The target is gas vesicle protein G from Cyanophyceae.

Target sequence: MVWQLLTWPAQSLLWLAEQIQERAEAQLDSKENLQKELTALQIQLDLGEIDEETYARREEEILLALEALTQAEGEAEA

Starting nanobody, numbered sequentially along its chain: EVQLVESGGGVVQPGGSLRLSCVASRIDFSSYLMAWYRQTPGNQRDWLATIFFYDSTDYADSVKGRFTVSRDNAKNTVYLQMNSLRPEDTALYYCRDLIDGYWGQGTLVTVSS

The predicted pose of the binder on its target:
Amino acid sequence: MVWQLLTWPAQSLLWLAEQIQERAEAQLDSKENLQKELTALQIQLDLGEIDEETYARREEEILLALEALTQAEGEAEA
Amino acid sequence: EVQLVESGGGVVQPGGSLRLSCVASRIDFSSYLMAWYRQTPGNQRDWLATIFFYDSTDYADSVKGRFTVSRDNAKNTVYLQMNSLRPEDTALYYCRDLIDGYWGQGTLVTVSS
Repeated sequence: MVWQLLTWPAQSLLWLAEQIQERAEAQLDSKENLQKELTALQIQLDLGEIDEETYARREEEILLALEALTQAEGEAEA
Repeated sequence: EVQLVESGGGVVQPGGSLRLSCVASRIDFSSYLMAWYRQTPGNQRDWLATIFFYDSTDYADSVKGRFTVSRDNAKNTVYLQMNSLRPEDTALYYCRDLIDGYWGQGTLVTVSS
């Protein structure tokens, strides 16, 4: 009785594990991508393709997003 | 290696609109930092717009409010919607992968009465 009704729990556990893995992977990808974006912005500035105002505004937004991801990562590891 | 292919260029009257597309042709292409540039004869390529990882966007002052960049990651495609076109927008338009530095071959936009 109990065992044949447990296909739902097994499917739910598999689904949950996929959700946890997907969220962890998304956070890592986001952090790496934000770091790459910051590097690319600095290159654009050095080449004179964007001005300092554009760089400073975007840099601030990227650094804030990195900080938020780092805080979320720390809480997930607790 | 990535191949970027721009399309959607053409002839349009002043005040008109066009939508450009840039398709990345590699399945394993993972860069999400894409930009649009344009070039007139005898000049360097000018940066126009960038779309970032979270679909945040930046624009050059010359096109801000008239051009909009967007992305469809399922199609590996970046778009440039150009509105209120002016004769000075006539140029060869390029997309670029800012992470690895790849350029497309360009699509010509002509704004002429």

Every structure and outcome here is a computational prediction, and none has been confirmed by experiment.

## Trial 1: Y32 and L98

We begin with Y32→F + L98→F, and predicted binding is weaker. In the starting binder, Y32 rests against target N33, while L98 grazes target A40 and Q44. The variant cannot be placed reliably, so we cannot tell whether the missing hydroxyl or the added bulk matters. The starting design remains the current lead.

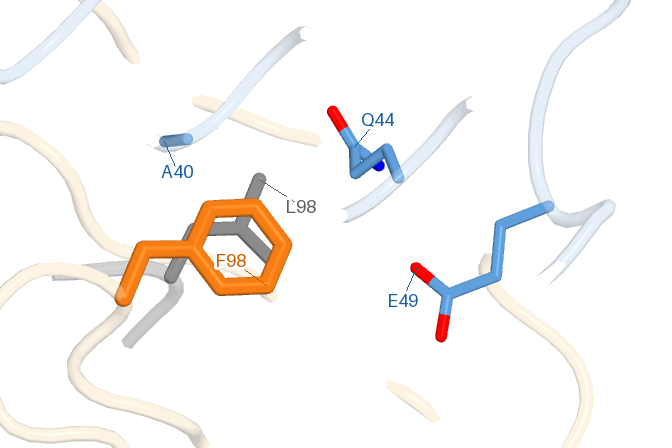
L98→F near target A40, Q44 and E49, with the old side chain gray, the new one orange and target residues blue. Here and below, any dashes link polar atoms that lie close in one sampled model; the text counts only contacts that most of the models share.

## Trial 2: I99

I99→D also weakens predicted binding. The isoleucine, in CDR3, lies against target K36. You might expect aspartate to pair with that lysine, but no dependable pose emerges. Perhaps this position needs nonpolar contact with the lysine's carbon chain.

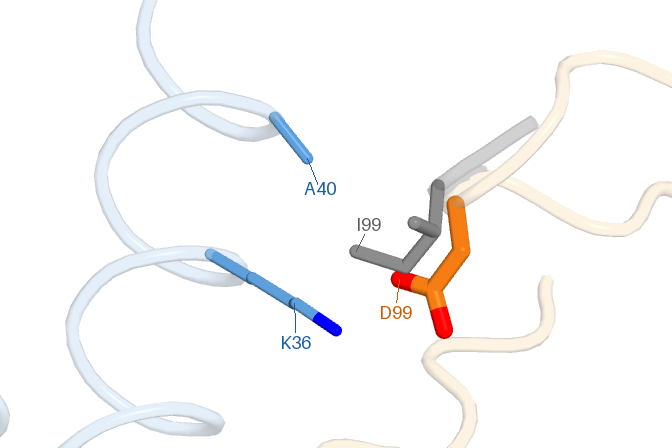
I99→D laid onto the earlier pose, beside target K36 and A40.

## Trial 3: L33, F52, Y54 and L98

With L33→K + F52→N + Y54→Q + L98→I, predicted binding is weaker. In the current lead, L33 touches target E37, F52 covers target E37, L41 and R58, and Y54 meets target L34. Losing these hydrophobic surfaces plausibly hurts, but the new arrangement is uncertain and no mutation is isolated.

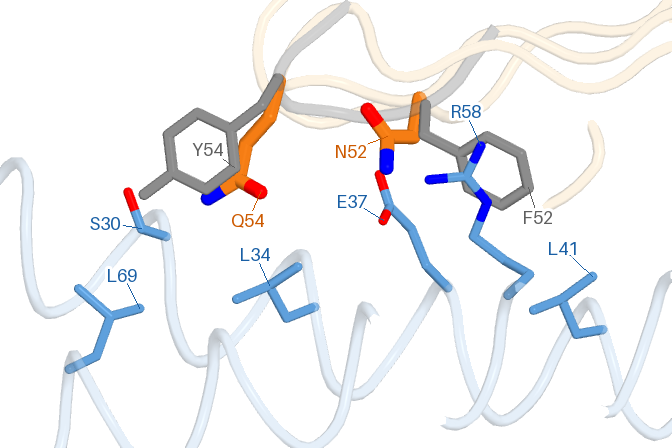
Y54→Q and F52→N laid onto the earlier pose, near target L34, E37, L41 and R58.

## Trial 4: S30

S30→G leaves predicted binding about the same. This CDR1 serine has no consistent target contact to lose, although the variant's placement is uncertain. The serine stays.

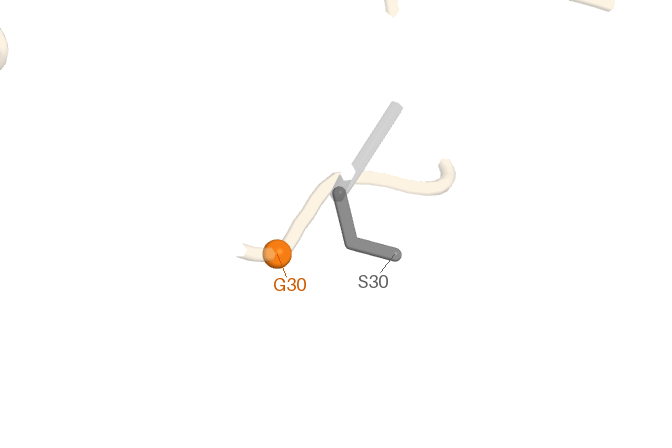
S30→G, with no target residue close enough to draw.

## Trial 5: F52, F53, T57 and L98

Next comes F52→I + F53→Y + T57→I + L98→I, with weaker predicted binding. Binder F53 touches target S30, and the backbones of binder F53 and T57 hydrogen-bond to target E37 and R58, respectively. Isoleucine may cover target L41 less well than the F52 ring, but without a trustworthy pose that is a guess.

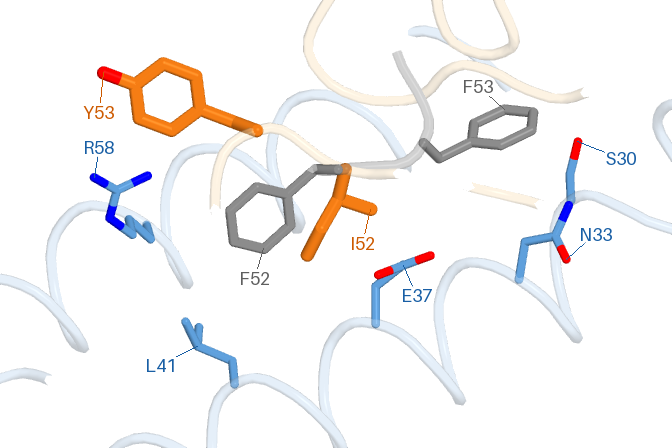
F52→I and F53→Y among target S30, N33, E37, L41 and R58.

## Trial 6: Y32 and D58

Y32→Q + D58→S makes predicted binding weaker. Binder D58 sits against target T54 and forms salt bridges with target R57 and R58. Serine removes that charge, while glutamine removes the ring beside target N33. Either loss could matter, and the resulting pose is unclear.

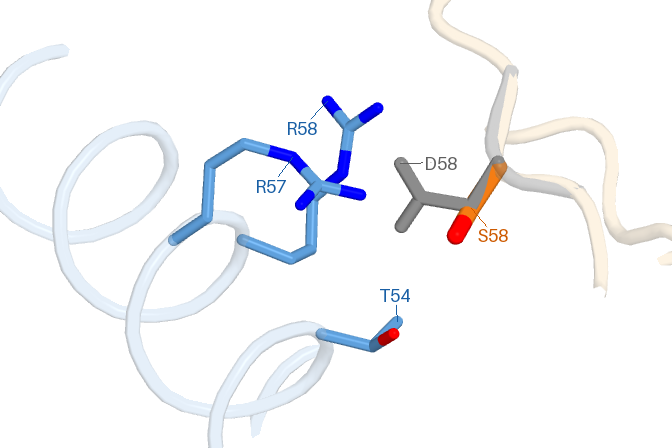
D58→S laid onto the earlier pose, facing target T54, R57 and R58.

## Trial 7: F52, F53, Y54 and T57

With F52→W + F53→R + Y54→T + T57→R, predicted binding is stronger, and this becomes the current lead. The pose shifts. W52 keeps a ring against target L41 and R58. R53 forms a salt bridge with target E37, where phenylalanine offered a backbone hydrogen bond. Position 54 trades contact with target L34 for a hydrogen bond to target E61, while binder R57 only brushes target R58, losing the old backbone bond.

Elsewhere, binder T50 gains a hydrogen bond to target Q44, S56 goes from hydrogen-bonding to packing against target R58, and D58 loses its bridge to target R57. Polar partners for the target's glutamates plausibly help, but the four mutations share the credit.

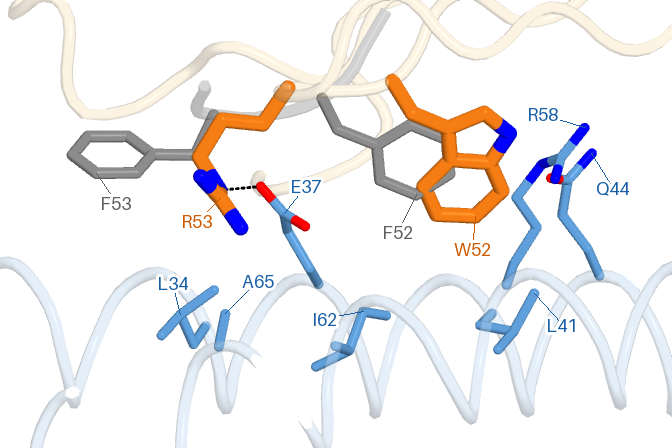
F52→W and F53→R beside target L34, E37, L41, Q44 and R58.

## Trial 8: D28

D28→T strengthens predicted binding and is carried forward. Neither side chain steadily touches the target, so direct contact does not explain it. The effect may be indirect: W52 now reaches target E37, R53 moves its packing from target E37 to L34, and binder T54 settles against target E61.

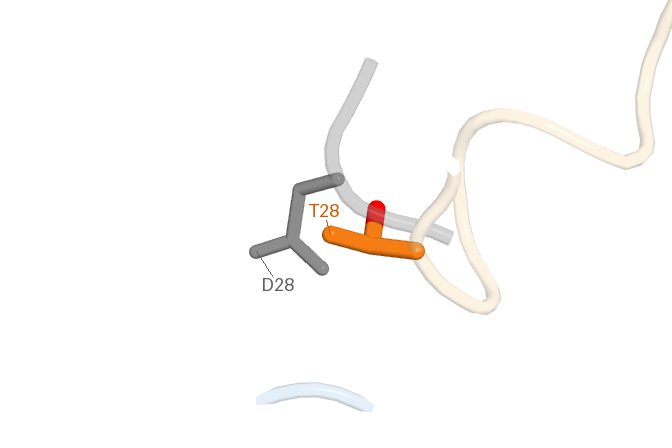
D28→T, with no target residue within drawing distance.

## Trial 9: L33

After L33→Q, predicted binding is far weaker. The leucine leans on target E37, and the glutamine variant has no reliable placement. That suggests a need for nonpolar packing here, even against a charged residue.

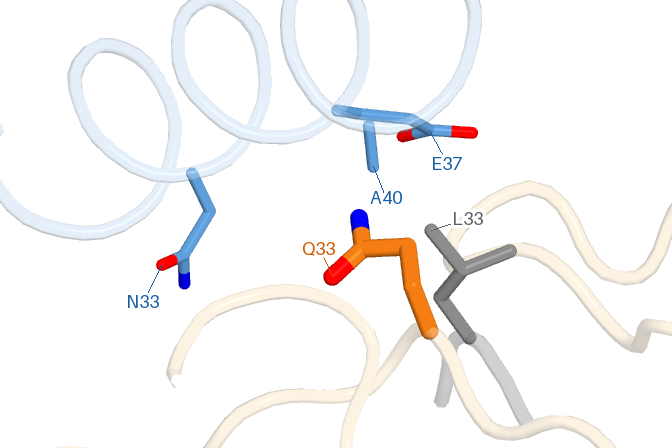
L33→Q near target N33, E37 and A40.

## Trial 10: R57

R57→N also gives far weaker predicted binding. This binder arginine merely skims target R58, and the variant's pose is unresolved, so the contacts do not explain such a large loss.

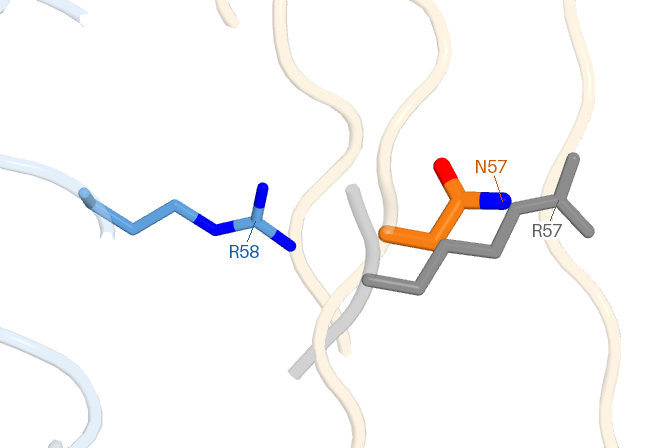
Binder R57→N beside target R58.

## Trial 11: W52 and R53

For W52→Y + R53→L, predicted binding comes out weaker. Tyrosine keeps tryptophan's contacts with target E37, L41 and R58. Leucine touches target N33 instead of L34, and a backbone hydrogen bond replaces the salt bridge to target E37. Binder T50 and T54 lose target Q44 and E61, respectively, while S56 regains its hydrogen bond to target R58 and D58 its bridge to target R57. This partial return to the starting contacts appears to be a poor trade.

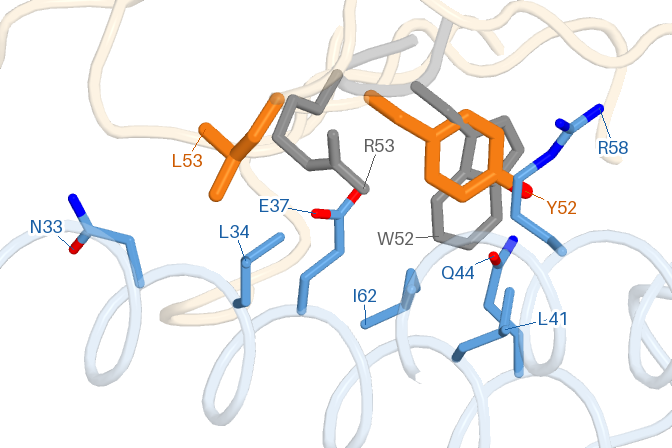
R53→L and W52→Y among target N33, L34, E37, L41 and R58.

## Trial 12: T50 and L98

T50→S + L98→V makes predicted binding far weaker. Binder T50 hydrogen-bonds to target Q44, and L98 lightly touches target A40 and Q44. Each mutation removes just one carbon, and serine keeps the hydroxyl, yet no convincing pose remains. Side-chain volume around target Q44 may matter.

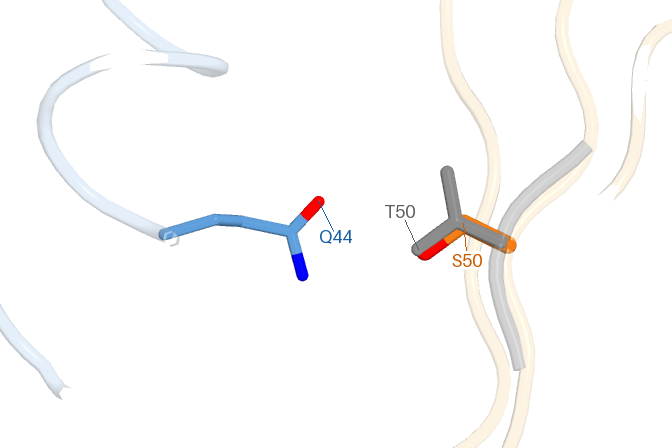
T50→S laid onto the earlier pose, next to target Q44.

## Trial 13: R53 and D58

With R53→L + D58→W, predicted binding is again far weaker. The current lead uses R53 and D58 for salt bridges to target E37 and R58, respectively. The new pose is uncertain, but neither replacement can supply those charge pairs, which is a likely cause.

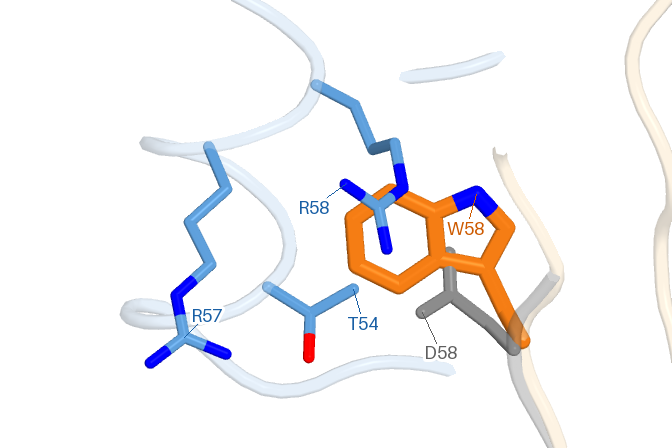
D58→W laid onto the earlier pose, near target T54, R57 and R58.

## Trial 14: S30 and L33

S30→G + L33→V makes predicted binding far stronger, and both mutations enter the current lead. Binder S30 has come to touch target N33, and glycine gives up that contact. Valine keeps leucine's contact with target E37 using a shorter nonpolar side chain. The neutral result for S30→G earlier hints that valine fits better, but that was a different background, so we cannot separate their effects.

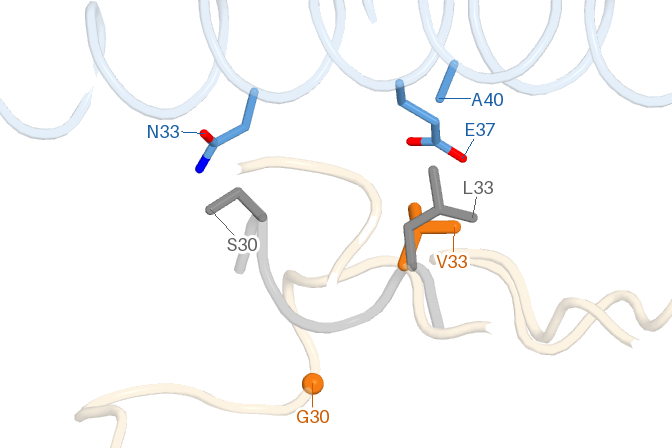
L33→V and S30→G near target N33, E37 and A40.

## Trial 15: S56

S56→N weakens predicted binding. Both side chains lie against target R58 and hydrogen-bond to target E61. However, the current lead's hydrogen bond from R53 to the backbone of target E61 disappears, suggesting that the larger residue disturbs its neighbors.

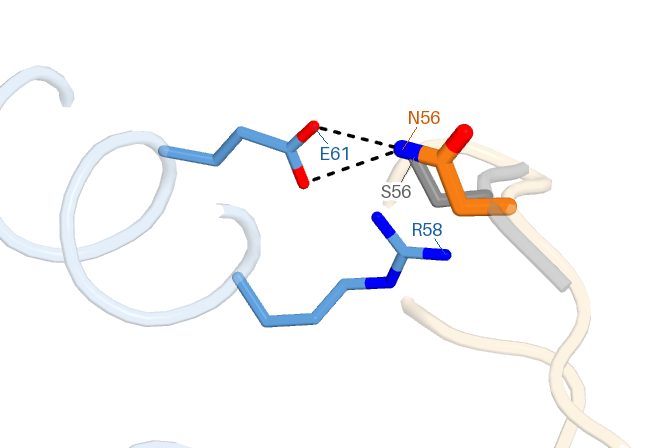
S56→N beside target R58 and E61.

## Trial 16: S56 again

S56→R likewise yields weaker predicted binding. Arginine replaces serine's hydrogen bond to target E61 with a salt bridge, but brings positive charge close to target R58. R53 again loses its bond to the target backbone, and binder T54 no longer nestles against target E61. Crowding could explain both results at position 56, with repulsion possibly adding to this one.

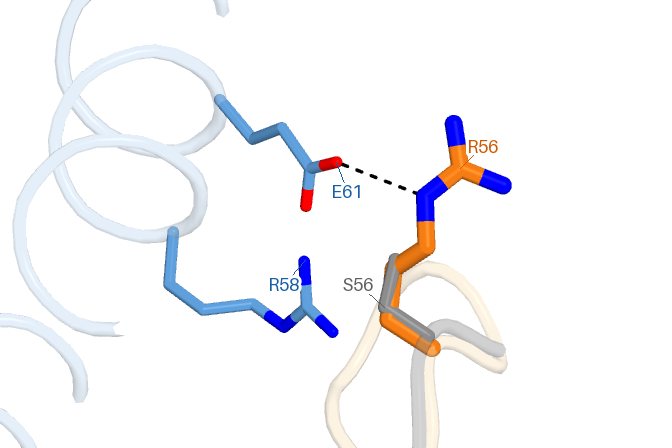
S56→R beside target R58 and E61.

## Trial 17: I99

With I99→L, predicted binding is essentially unchanged. Leucine preserves the contacts with target K36 and E37 and adds target N33, without evident benefit. Either nonpolar shape seems acceptable, and the current lead keeps isoleucine.

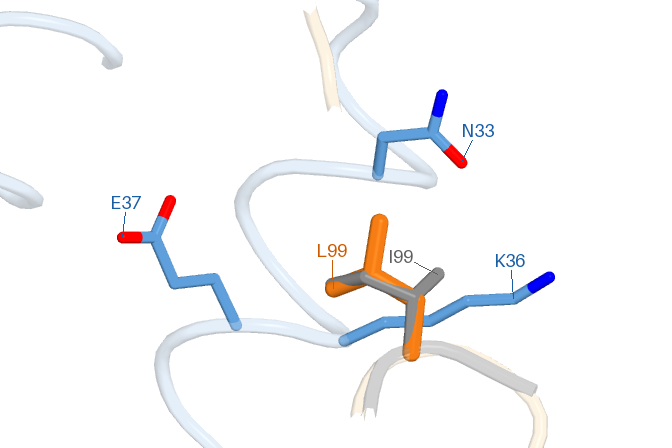
I99→L, with the old binder laid onto the new pose, near target N33, K36 and E37.

## What this target wants

The best design comes from trial 14 and carries D28→T + S30→G + L33→V + F52→W + F53→R + Y54→T + T57→R. Its predicted binding is far stronger than the starting design's, with moderate confidence in the modelled interface.

Final sequence: EVQLVESGGGVVQPGGSLRLSCVASRITFGSYVMAWYRQTPGNQRDWLATIWRTDSRDYADSVKGRFTVSRDNAKNTVYLQMNSLRPEDTALYYCRDLIDGYWGQGTLVTVSS

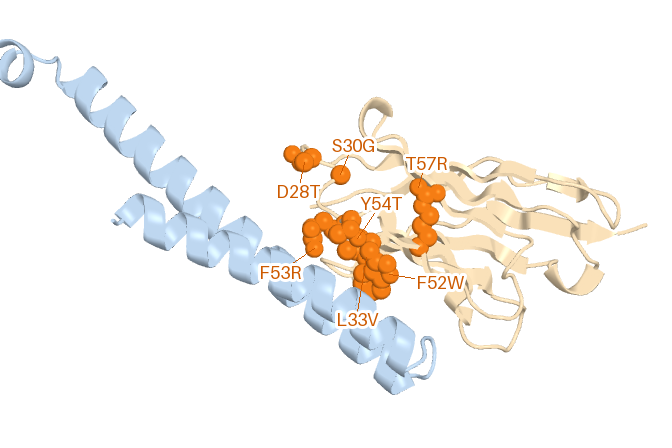
The final complex, with the target pale blue, the binder pale orange and side chains that differ from the start as orange spheres.

The predictions favor a binder whose CDR2 carries most of the interface with this largely helical site. That means a broad aromatic, W52, against target L41, flanked by complementary charges: R53 for target E37 and D58 for target R58. Small hydroxyl-bearing residues supply hydrogen bonds, from binder T50 to target Q44 and from binder T54 and S56 to target E61.

Around that core, the favored design has compact, nonpolar V33 together with G30, L98 against target A40, and isoleucine or leucine at 99. Binder T28 and R57 are favored too, for reasons direct contacts leave unexplained. Framework W47 covers target Q44, E49 and I50, and binder D100 pairs with target K36, though neither position is tested here.

The predictions argue against glutamine at 33, aspartate at 99, asparagine at 57 and larger side chains at 56. From combined mutations, they also caution against trimming 50 and 98 together or removing the charges at 53 and 58.